Researcher: A lysine on a loop of the target, a YdhG-like domain-containing protein from Agromyces, meets both chains of our antibody Fv.

The target sequence is: MNAKPTTVDEYLATFDGEAAERLAAVRATIREVLPYGEEKLRYDIPAISIRGRYWLHFAGWKQHIGLYPVPHTEGELEERIAPWRAAKDTVNLPYSKPLPLDLVRDIARLALELHGGDA

The starting design is: VH: EVQLVESGGGLVQPGGSLRLSCAASGFTFGLFHMNWVRQAPGKGLEWVGEIRAELFYGTTHYAESVKGRFTISRDDSKNSLYLQMNSLKTEDTAVYYCARAYSPIGERYDSGHRLDPWGQGTTVTVSS VL: DIVMTQTPLSLSVTPGQPASISCKSSQSLLALDDKYFLNWVLQKPGQSPQRLIYEASNRDSGVPDRFSGSGSGTDFTLKISRVEAEDVGVYYCMQDYKTWTFGQGTKLEIK

Here is the predicted structure of the unmutated complex.
Amino acid sequence: MNAKPTTVDEYLATFDGEAAERLAAVRATIREVLPYGEEKLRYDIPAISIRGRYWLHFAGWKQHIGLYPVPHTEGELEERIAPWRAAKDTVNLPYSKPLPLDLVRDIARLALELHGGDA
Amino acid sequence: EVQLVESGGGLVQPGGSLRLSCAASGFTFGLFHMNWVRQAPGKGLEWVGEIRAELFYGTTHYAESVKGRFTISRDDSKNSLYLQMNSLKTEDTAVYYCARAYSPIGERYDSGHRLDPWGQGTTVTVSS
Amino acid sequence: DIVMTQTPLSLSVTPGQPASISCKSSQSLLALDDKYFLNWVLQKPGQSPQRLIYEASNRDSGVPDRFSGSGSGTDFTLKISRVEAEDVGVYYCMQDYKTWTFGQGTKLEIK
Repeated sequence: MNAKPTTVDEYLATFDGEAAERLAAVRATIREVLPYGEEKLRYDIPAISIRGRYWLHFAGWKQHIGLYPVPHTEGELEERIAPWRAAKDTVNLPYSKPLPLDLVRDIARLALELHGGDA
Repeated sequence: EVQLVESGGGLVQPGGSLRLSCAASGFTFGLFHMNWVRQAPGKGLEWVGEIRAELFYGTTHYAESVKGRFTISRDDSKNSLYLQMNSLKTEDTAVYYCARAYSPIGERYDSGHRLDPWGQGTTVTVSS
Repeated sequence: DIVMTQTPLSLSVTPGQPASISCKSSQSLLALDDKYFLNWVLQKPGQSPQRLIYEASNRDSGVPDRFSGSGSGTDFTLKISRVEAEDVGVYYCMQDYKTWTFGQGTKLEIK
């Protein structure tokens, strides 16, 4: 308990209040899309796998939750993602704004479409 | 101290090949996006291409002027960035810089400030 | 591709006087929290480029406060409140939305 988290459950347990609630909701939403994905920490942050090789990461920070990677796409989905882009292939979900779980779900679907078809 | 050092420039004939290297130190190289930028004599800066950090799948993008001829790669175990240049043209004559790009995960591992340093450059001359 | 257009391309300034450089992008560079995918880069004579400003208005560490960036949407400005001899060089705006695109550069000279 005094050591650095080694699992996603341990990582989430280090948060409280609104950040904890939002992280749990983001995790659950990604898991709806990736129900068989392995969970682990990568680079000290939570990640959920696509076919064991591709990972969607999410992390809690002081002011926001970050999603990585969110590659640039096109059309209506990119128009919905763009207002949340904070850096290259990076989406931030500030605690000061409503949590856009439908967008999180569609970001996870994008990751699955891009990486889930490889054999 | 963050440092980027390019090497491998030189004189090469049109149609030839050359491989540039960029040695990185002072930061966790694998966590950062990296770019190549060039500057032809007397001209402005021109972006050549990029490679993303491993967390971002090492995805590459290239300027149209070099697409299909240049390949960017990285070796995170050696803290090194590479630019393989094939089918070189006289228009590729330039000083080539490597530059680090911001990454929120990489910034977490730095000692404080958001820094996007550039190397000192290496000169490529393509001429008969 | 996002096109970046700078004006003026050349600027001569008496020491101690202000300078202003304009940059226009072909599409909005708006990011989260009213930030922008817009940077200002300086290349001093004989030197490598160095970033001065990121997110349109944030100075990099060690950049004097006489440099300021502003703007929104597609229109951005770099201002130097009091030009000094060490400020000579070529200033580039650069977008970093998906990839990088540089403006043409603005050469700043001392009269």

How should I read the comparisons?

Modeller: All structures and binding outcomes here come from computation, not measurement. Numbering runs sequentially along each chain, and residues with no heavy-chain or light-chain label belong to the target, including that lysine, Lys88. Each candidate is built on the current lead and compared with it.

Researcher: What comes of heavy-chain Pro104 to Gly with light-chain Leu32 to Val?

Modeller: The CDR-H3 proline rests on Tyr68 and Thr90, while the CDR-L1 leucine touches Trp84, Asn92 and Pro94 and shares a backbone hydrogen bond with Arg85. The modelled interaction gets stronger, making this the current lead. Glycine only grazes the target. Valine trades Asn92 for packing against Arg85 and Ala86, and adds a backbone bond to Pro83. That loop may sit more snugly, though either replacement could be responsible.

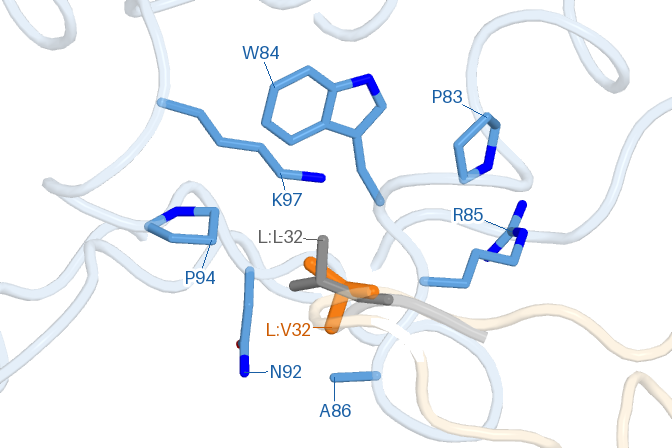
Light-chain Leu32 to Val beside Pro83, Trp84 and Arg85, with the old side chain gray, the new one orange and target residues blue. Here and below, any dashes link polar atoms that lie close in one sampled model; the discussion ignores those that don't recur across predictions.

Researcher: And light-chain Val32 to Glu?

Modeller: Valine lies along Pro83 through Ala86 and against Pro94. The predicted loss is large. Glutamate touches only Arg85, and both backbone bonds disappear, probably because a charge is costly to bury here.

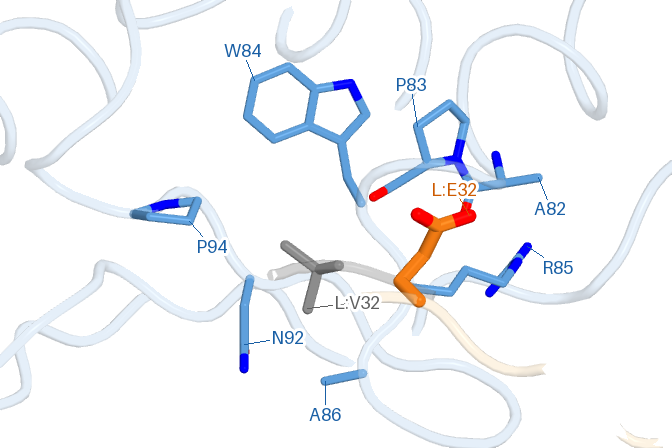
Light-chain Val32 to Glu near Trp84, Arg85 and Pro94.

Researcher: What about heavy-chain Arg108 to Pro?

Modeller: This CDR-H3 arginine leans on Ala86. The candidate is expected to be a stronger binder and becomes the current lead. Proline meets His64 instead, and heavy-chain His33 gains a hydrogen bond to the Lys88 backbone. The proline ring may steady the loop.

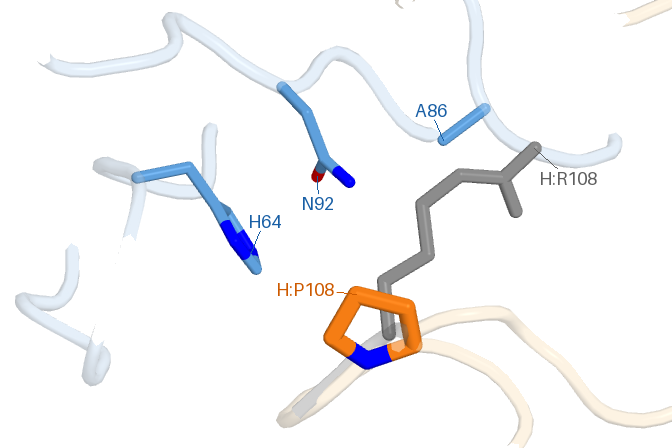
Heavy-chain Arg108 to Pro with His64, Ala86 and Asn92.

Researcher: Heavy-chain Leu55 to Arg together with heavy-chain Gly104 to Leu?

Modeller: The CDR-H2 leucine nestles among Tyr43, His57 and Tyr68, and the glycine skims Tyr68, Ala87 and Thr90. The modelled interaction gets much weaker. Arginine retains only Tyr43, the new leucine meets Ala87 and Thr90, and heavy-chain His33 and Ser103 lose their hydrogen bonds. Charge in an aromatic patch, crowding in CDR-H3, or both may be at fault.

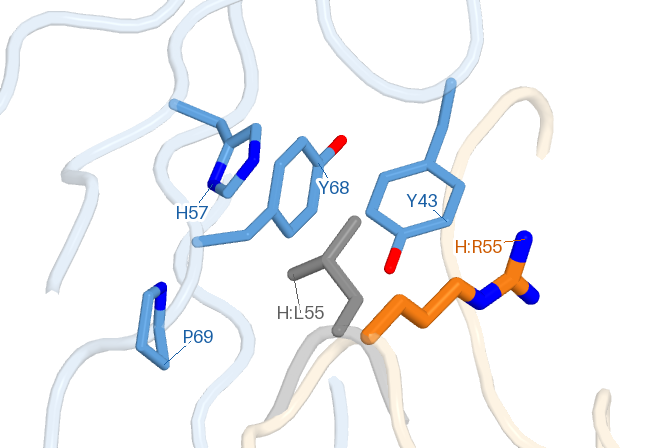
Heavy-chain Leu55 to Arg beside Tyr43, His57 and Tyr68.

Researcher: How does heavy-chain Ser111 to Thr fare?

Modeller: This CDR-H3 serine has no lasting contact with the target. Predicted binding is about the same, so the current lead stays. Threonine makes none either, so its extra methyl presumably has nothing to engage.

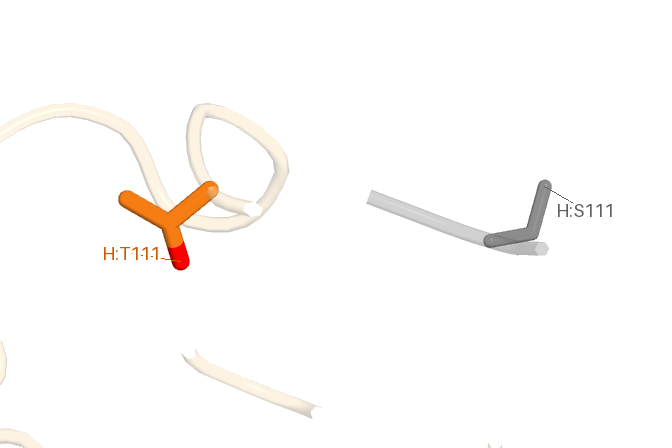
Heavy-chain Ser111 to Thr, with the old binder overlaid on the new pose and no target residue near enough to draw.

Researcher: Heavy-chain Glu50 to Trp plus heavy-chain Ile105 to Leu?

Modeller: The CDR-H2 glutamate forms a salt bridge with Lys88, and the CDR-H3 isoleucine touches Tyr68. A much weaker binder is expected. Tryptophan lies against Lys88 but cannot balance its charge. Leucine keeps Tyr68 and adds backbone hydrogen bonds, while neighbouring heavy-chain Gly106 and Glu107 lose theirs. The missing salt bridge is a plausible cause, though not an isolated one.

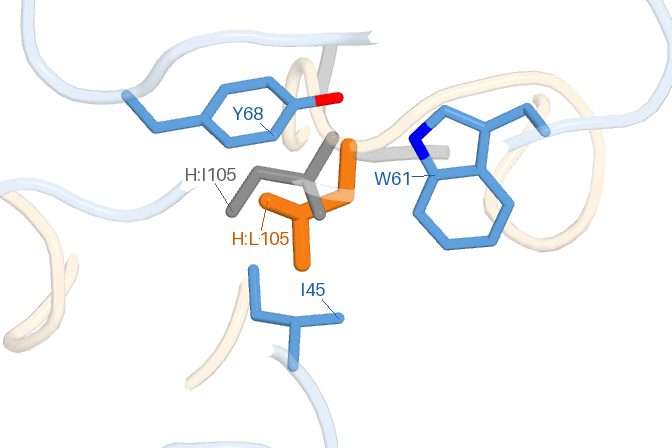
Heavy-chain Ile105 to Leu with Ile45, Trp61 and Tyr68.

Researcher: What of heavy-chain Phe56 to Leu with heavy-chain Glu107 to Asp?

Modeller: The CDR-H2 phenylalanine spans Tyr68, Pro69 and Asp89, and the CDR-H3 glutamate engages Trp61 and Lys62. This pair brings a large predicted loss. Aspartate preserves the glutamate's contacts, but leucine reaches only Pro69, and heavy-chain Leu55 slips off Tyr68. That suggests the missing ring matters, despite a new salt bridge from heavy-chain Asp110 to Lys62.

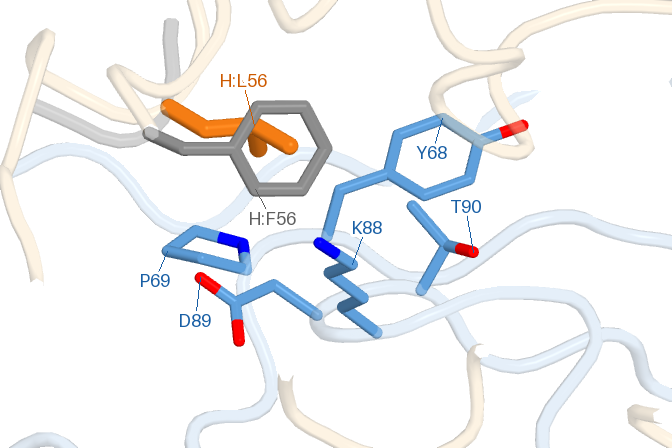
Heavy-chain Phe56 to Leu near Tyr68, Pro69 and Asp89.

Researcher: Heavy-chain Ile105 to Phe alongside light-chain Val32 to Tyr?

Modeller: Isoleucine sits on Tyr68, and valine on the patch around Trp84. The modelled interaction hardly changes, and neither replacement is kept. Phenylalanine adds Ile45 and Trp61, while tyrosine adds Asn92 and preserves the backbone bonds. Heavy-chain His33 loses its bond to Lys88, perhaps offsetting the extra packing.

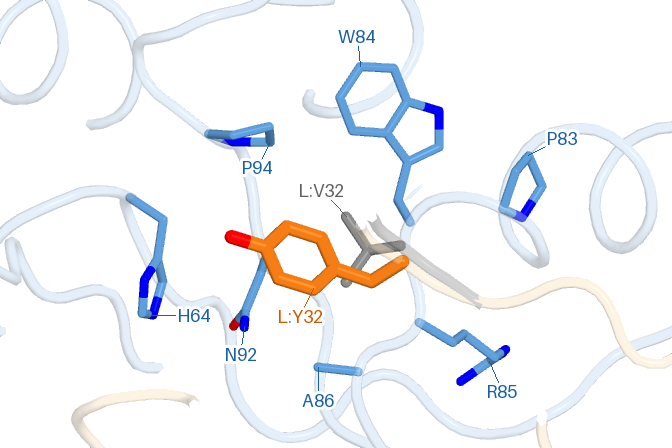
Light-chain Val32 to Tyr beside Trp84, Asn92 and Pro94.

Researcher: And heavy-chain Glu50 to Trp with light-chain Val32 to Ile?

Modeller: Glutamate pairs with Lys88, and valine's backbone bonds to Pro83 and Arg85. The candidate is expected to bind far more weakly. Isoleucine keeps all of valine's contacts and adds Lys97, whereas tryptophan again gives up the salt bridge, which seems the likelier cause.

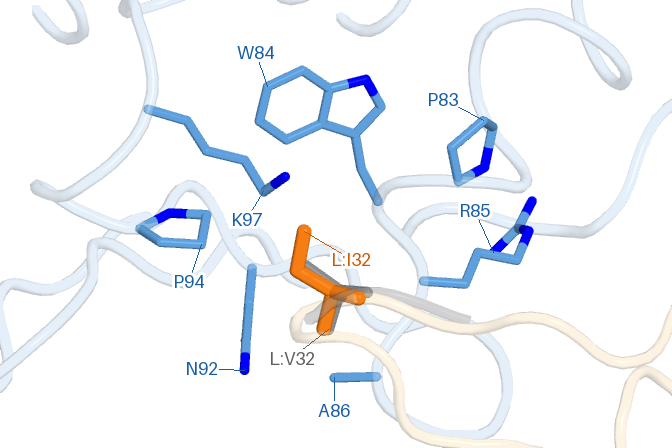
Light-chain Val32 to Ile with Trp84, Pro94 and Lys97.

Researcher: How about heavy-chain Arg52 to Tyr and heavy-chain Tyr57 to Phe?

Modeller: Both are in CDR-H2. Arginine forms a salt bridge with Asp89 but sits close to the like-charged Lys88. The old tyrosine touches Tyr54 and Pro69 and hydrogen bonds to the Trp55 backbone. There is a predicted gain, and this becomes the current lead. The new tyrosine lies against Lys88 and Asp89, while phenylalanine extends its packing to Arg42, Trp55 and His57. Less repulsion, broader packing or both may outweigh the lost polar bonds.

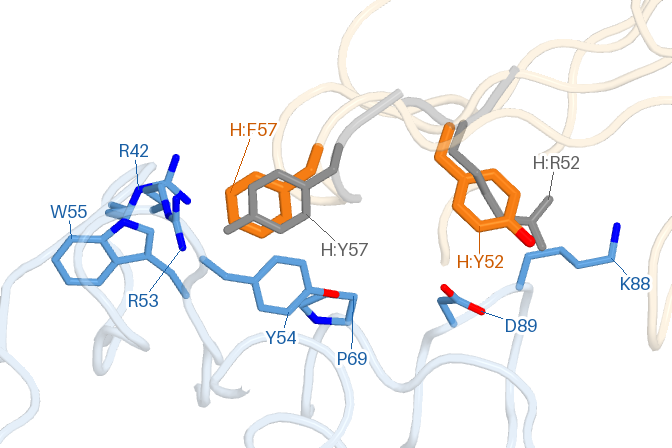
Heavy-chain Arg52 to Tyr and heavy-chain Tyr57 to Phe among Tyr54, Trp55, Lys88 and Asp89.

Researcher: Heavy-chain Gly106 to Met?

Modeller: This CDR-H3 glycine bonds through its backbone to His64. Predicted binding holds level, so glycine stays. Methionine exchanges that bond for contact with Trp61, apparently an even trade.

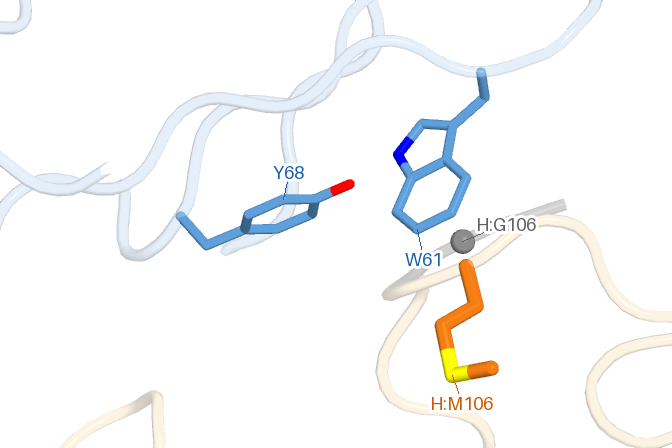
Heavy-chain Gly106 to Met near Trp61 and Tyr68.

Researcher: And heavy-chain Gly106 to Ala?

Modeller: Starting from the same His64 bond, the modelled interaction is essentially unchanged, and the current lead stands. Alanine also swaps His64 for Trp61, suggesting that side-chain size matters little here.

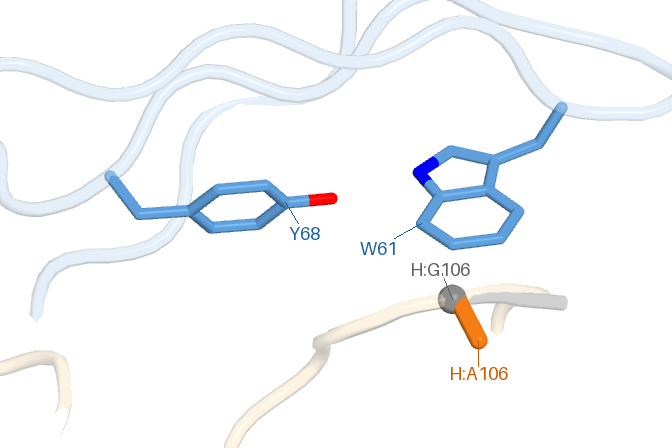
Heavy-chain Gly106 to Ala near Trp61 and Tyr68.

Researcher: What does heavy-chain Glu50 to Gln do?

Modeller: Glutamate still holds its salt bridge to Lys88. The modelled interaction gets far weaker. Glutamine hydrogen bonds to the lysine, but heavy-chain His33 and light-chain Thr99 lose their bonds to it, although light-chain Lys98 gains one. Because this lone replacement removes the charge while roughly preserving size, the charge is probably what counts.

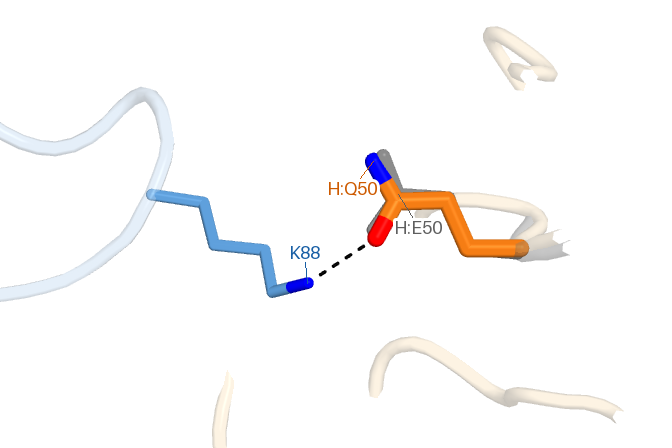
Heavy-chain Glu50 to Gln beside Lys88.

Researcher: Heavy-chain Phe57 to Val with heavy-chain Gly104 to Trp?

Modeller: Phenylalanine covers Arg42, Tyr54, Trp55, His57 and Pro69, while glycine brushes the surface around Thr90. A large predicted loss follows. Valine finds no steady contact. Tryptophan reaches Tyr68, but heavy-chain Ser103 and Gly106 lose their backbone bonds. Lost packing and a displaced loop could both contribute.

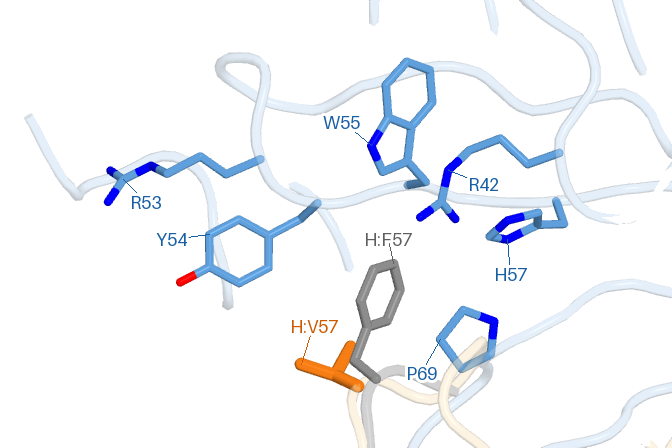
Heavy-chain Phe57 to Val with Arg42, Tyr54, Trp55 and Pro69.

Researcher: What about heavy-chain Glu54 to Arg with light-chain Leu30 to Val?

Modeller: The CDR-H2 glutamate rests on Tyr43, and the CDR-L1 leucine just reaches Ala82 and Pro83. Binding is expected to be similar, and neither is carried forward. Arginine grazes Tyr43 and valine grazes Ala82, so both positions look peripheral.

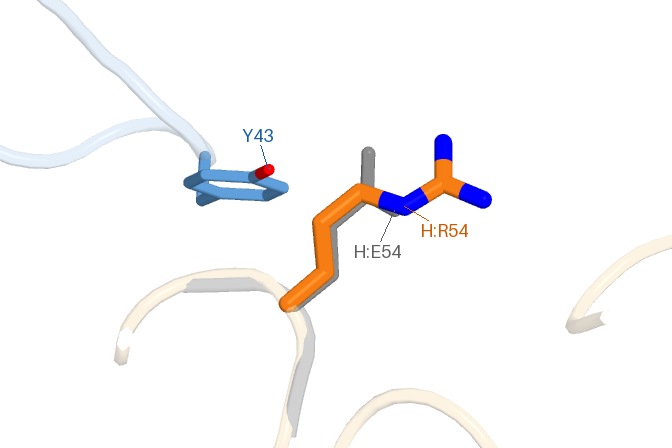
Heavy-chain Glu54 to Arg beside Tyr43.

Researcher: And heavy-chain Leu55 to Lys?

Modeller: Leucine contacts Tyr43, His57 and Tyr68. This is expected to be a much weaker binder. Lysine keeps only Tyr43, just as arginine does, which suggests this aromatic patch needs a nonpolar partner.

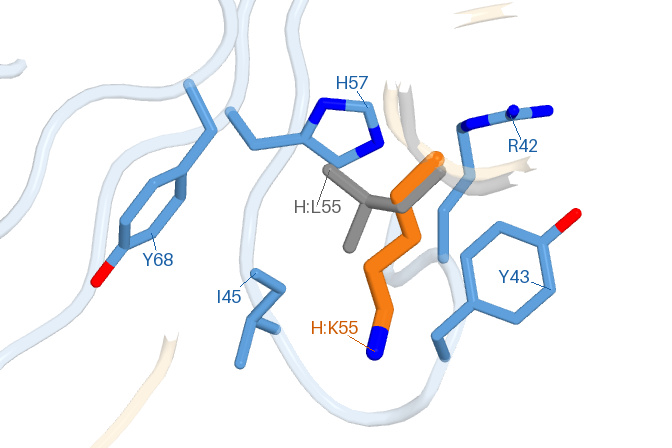
Heavy-chain Leu55 to Lys among Tyr43, His57 and Tyr68.

Researcher: Which design comes out best overall?

Modeller: The one combining heavy-chain Arg52 to Tyr, Tyr57 to Phe, Pro104 to Gly and Arg108 to Pro with light-chain Leu32 to Val. It is expected to bind far more strongly than the start, and its interface is confidently predicted.

Its sequence is: VH: EVQLVESGGGLVQPGGSLRLSCAASGFTFGLFHMNWVRQAPGKGLEWVGEIYAELFFGTTHYAESVKGRFTISRDDSKNSLYLQMNSLKTEDTAVYYCARAYSGIGEPYDSGHRLDPWGQGTTVTVSS VL: DIVMTQTPLSLSVTPGQPASISCKSSQSLLAVDDKYFLNWVLQKPGQSPQRLIYEASNRDSGVPDRFSGSGSGTDFTLKISRVEAEDVGVYYCMQDYKTWTFGQGTKLEIK

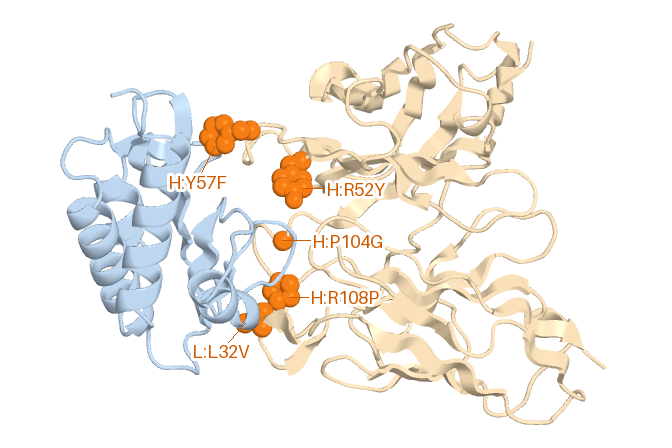
The whole final complex, with the target pale blue, the binder pale orange and side chains that differ from the start as orange spheres.

Researcher: So what does this target want from a binder?

Modeller: The predictions favor a negative charge at heavy-chain 50 to pair with Lys88, and a nonpolar CDR-H2 face: leucine at heavy-chain 55 and aromatic rings at heavy-chain 56 and 57, covering the surface around Tyr68 and Pro69. At light-chain 32 they favor an uncharged residue such as valine that packs by Trp84 while its backbone bonds to Pro83 and Arg85. Proline suits heavy-chain 108. Tyrosine at heavy-chain 52 and glycine at heavy-chain 104 also look suitable, though they, like the two rings, are judged only from paired replacements.

The predictions argue against neutralising heavy-chain Glu50, putting a positive charge at heavy-chain 55 or glutamate at light-chain 32, and probably against shrinking the CDR-H2 rings or adding bulk at heavy-chain 104.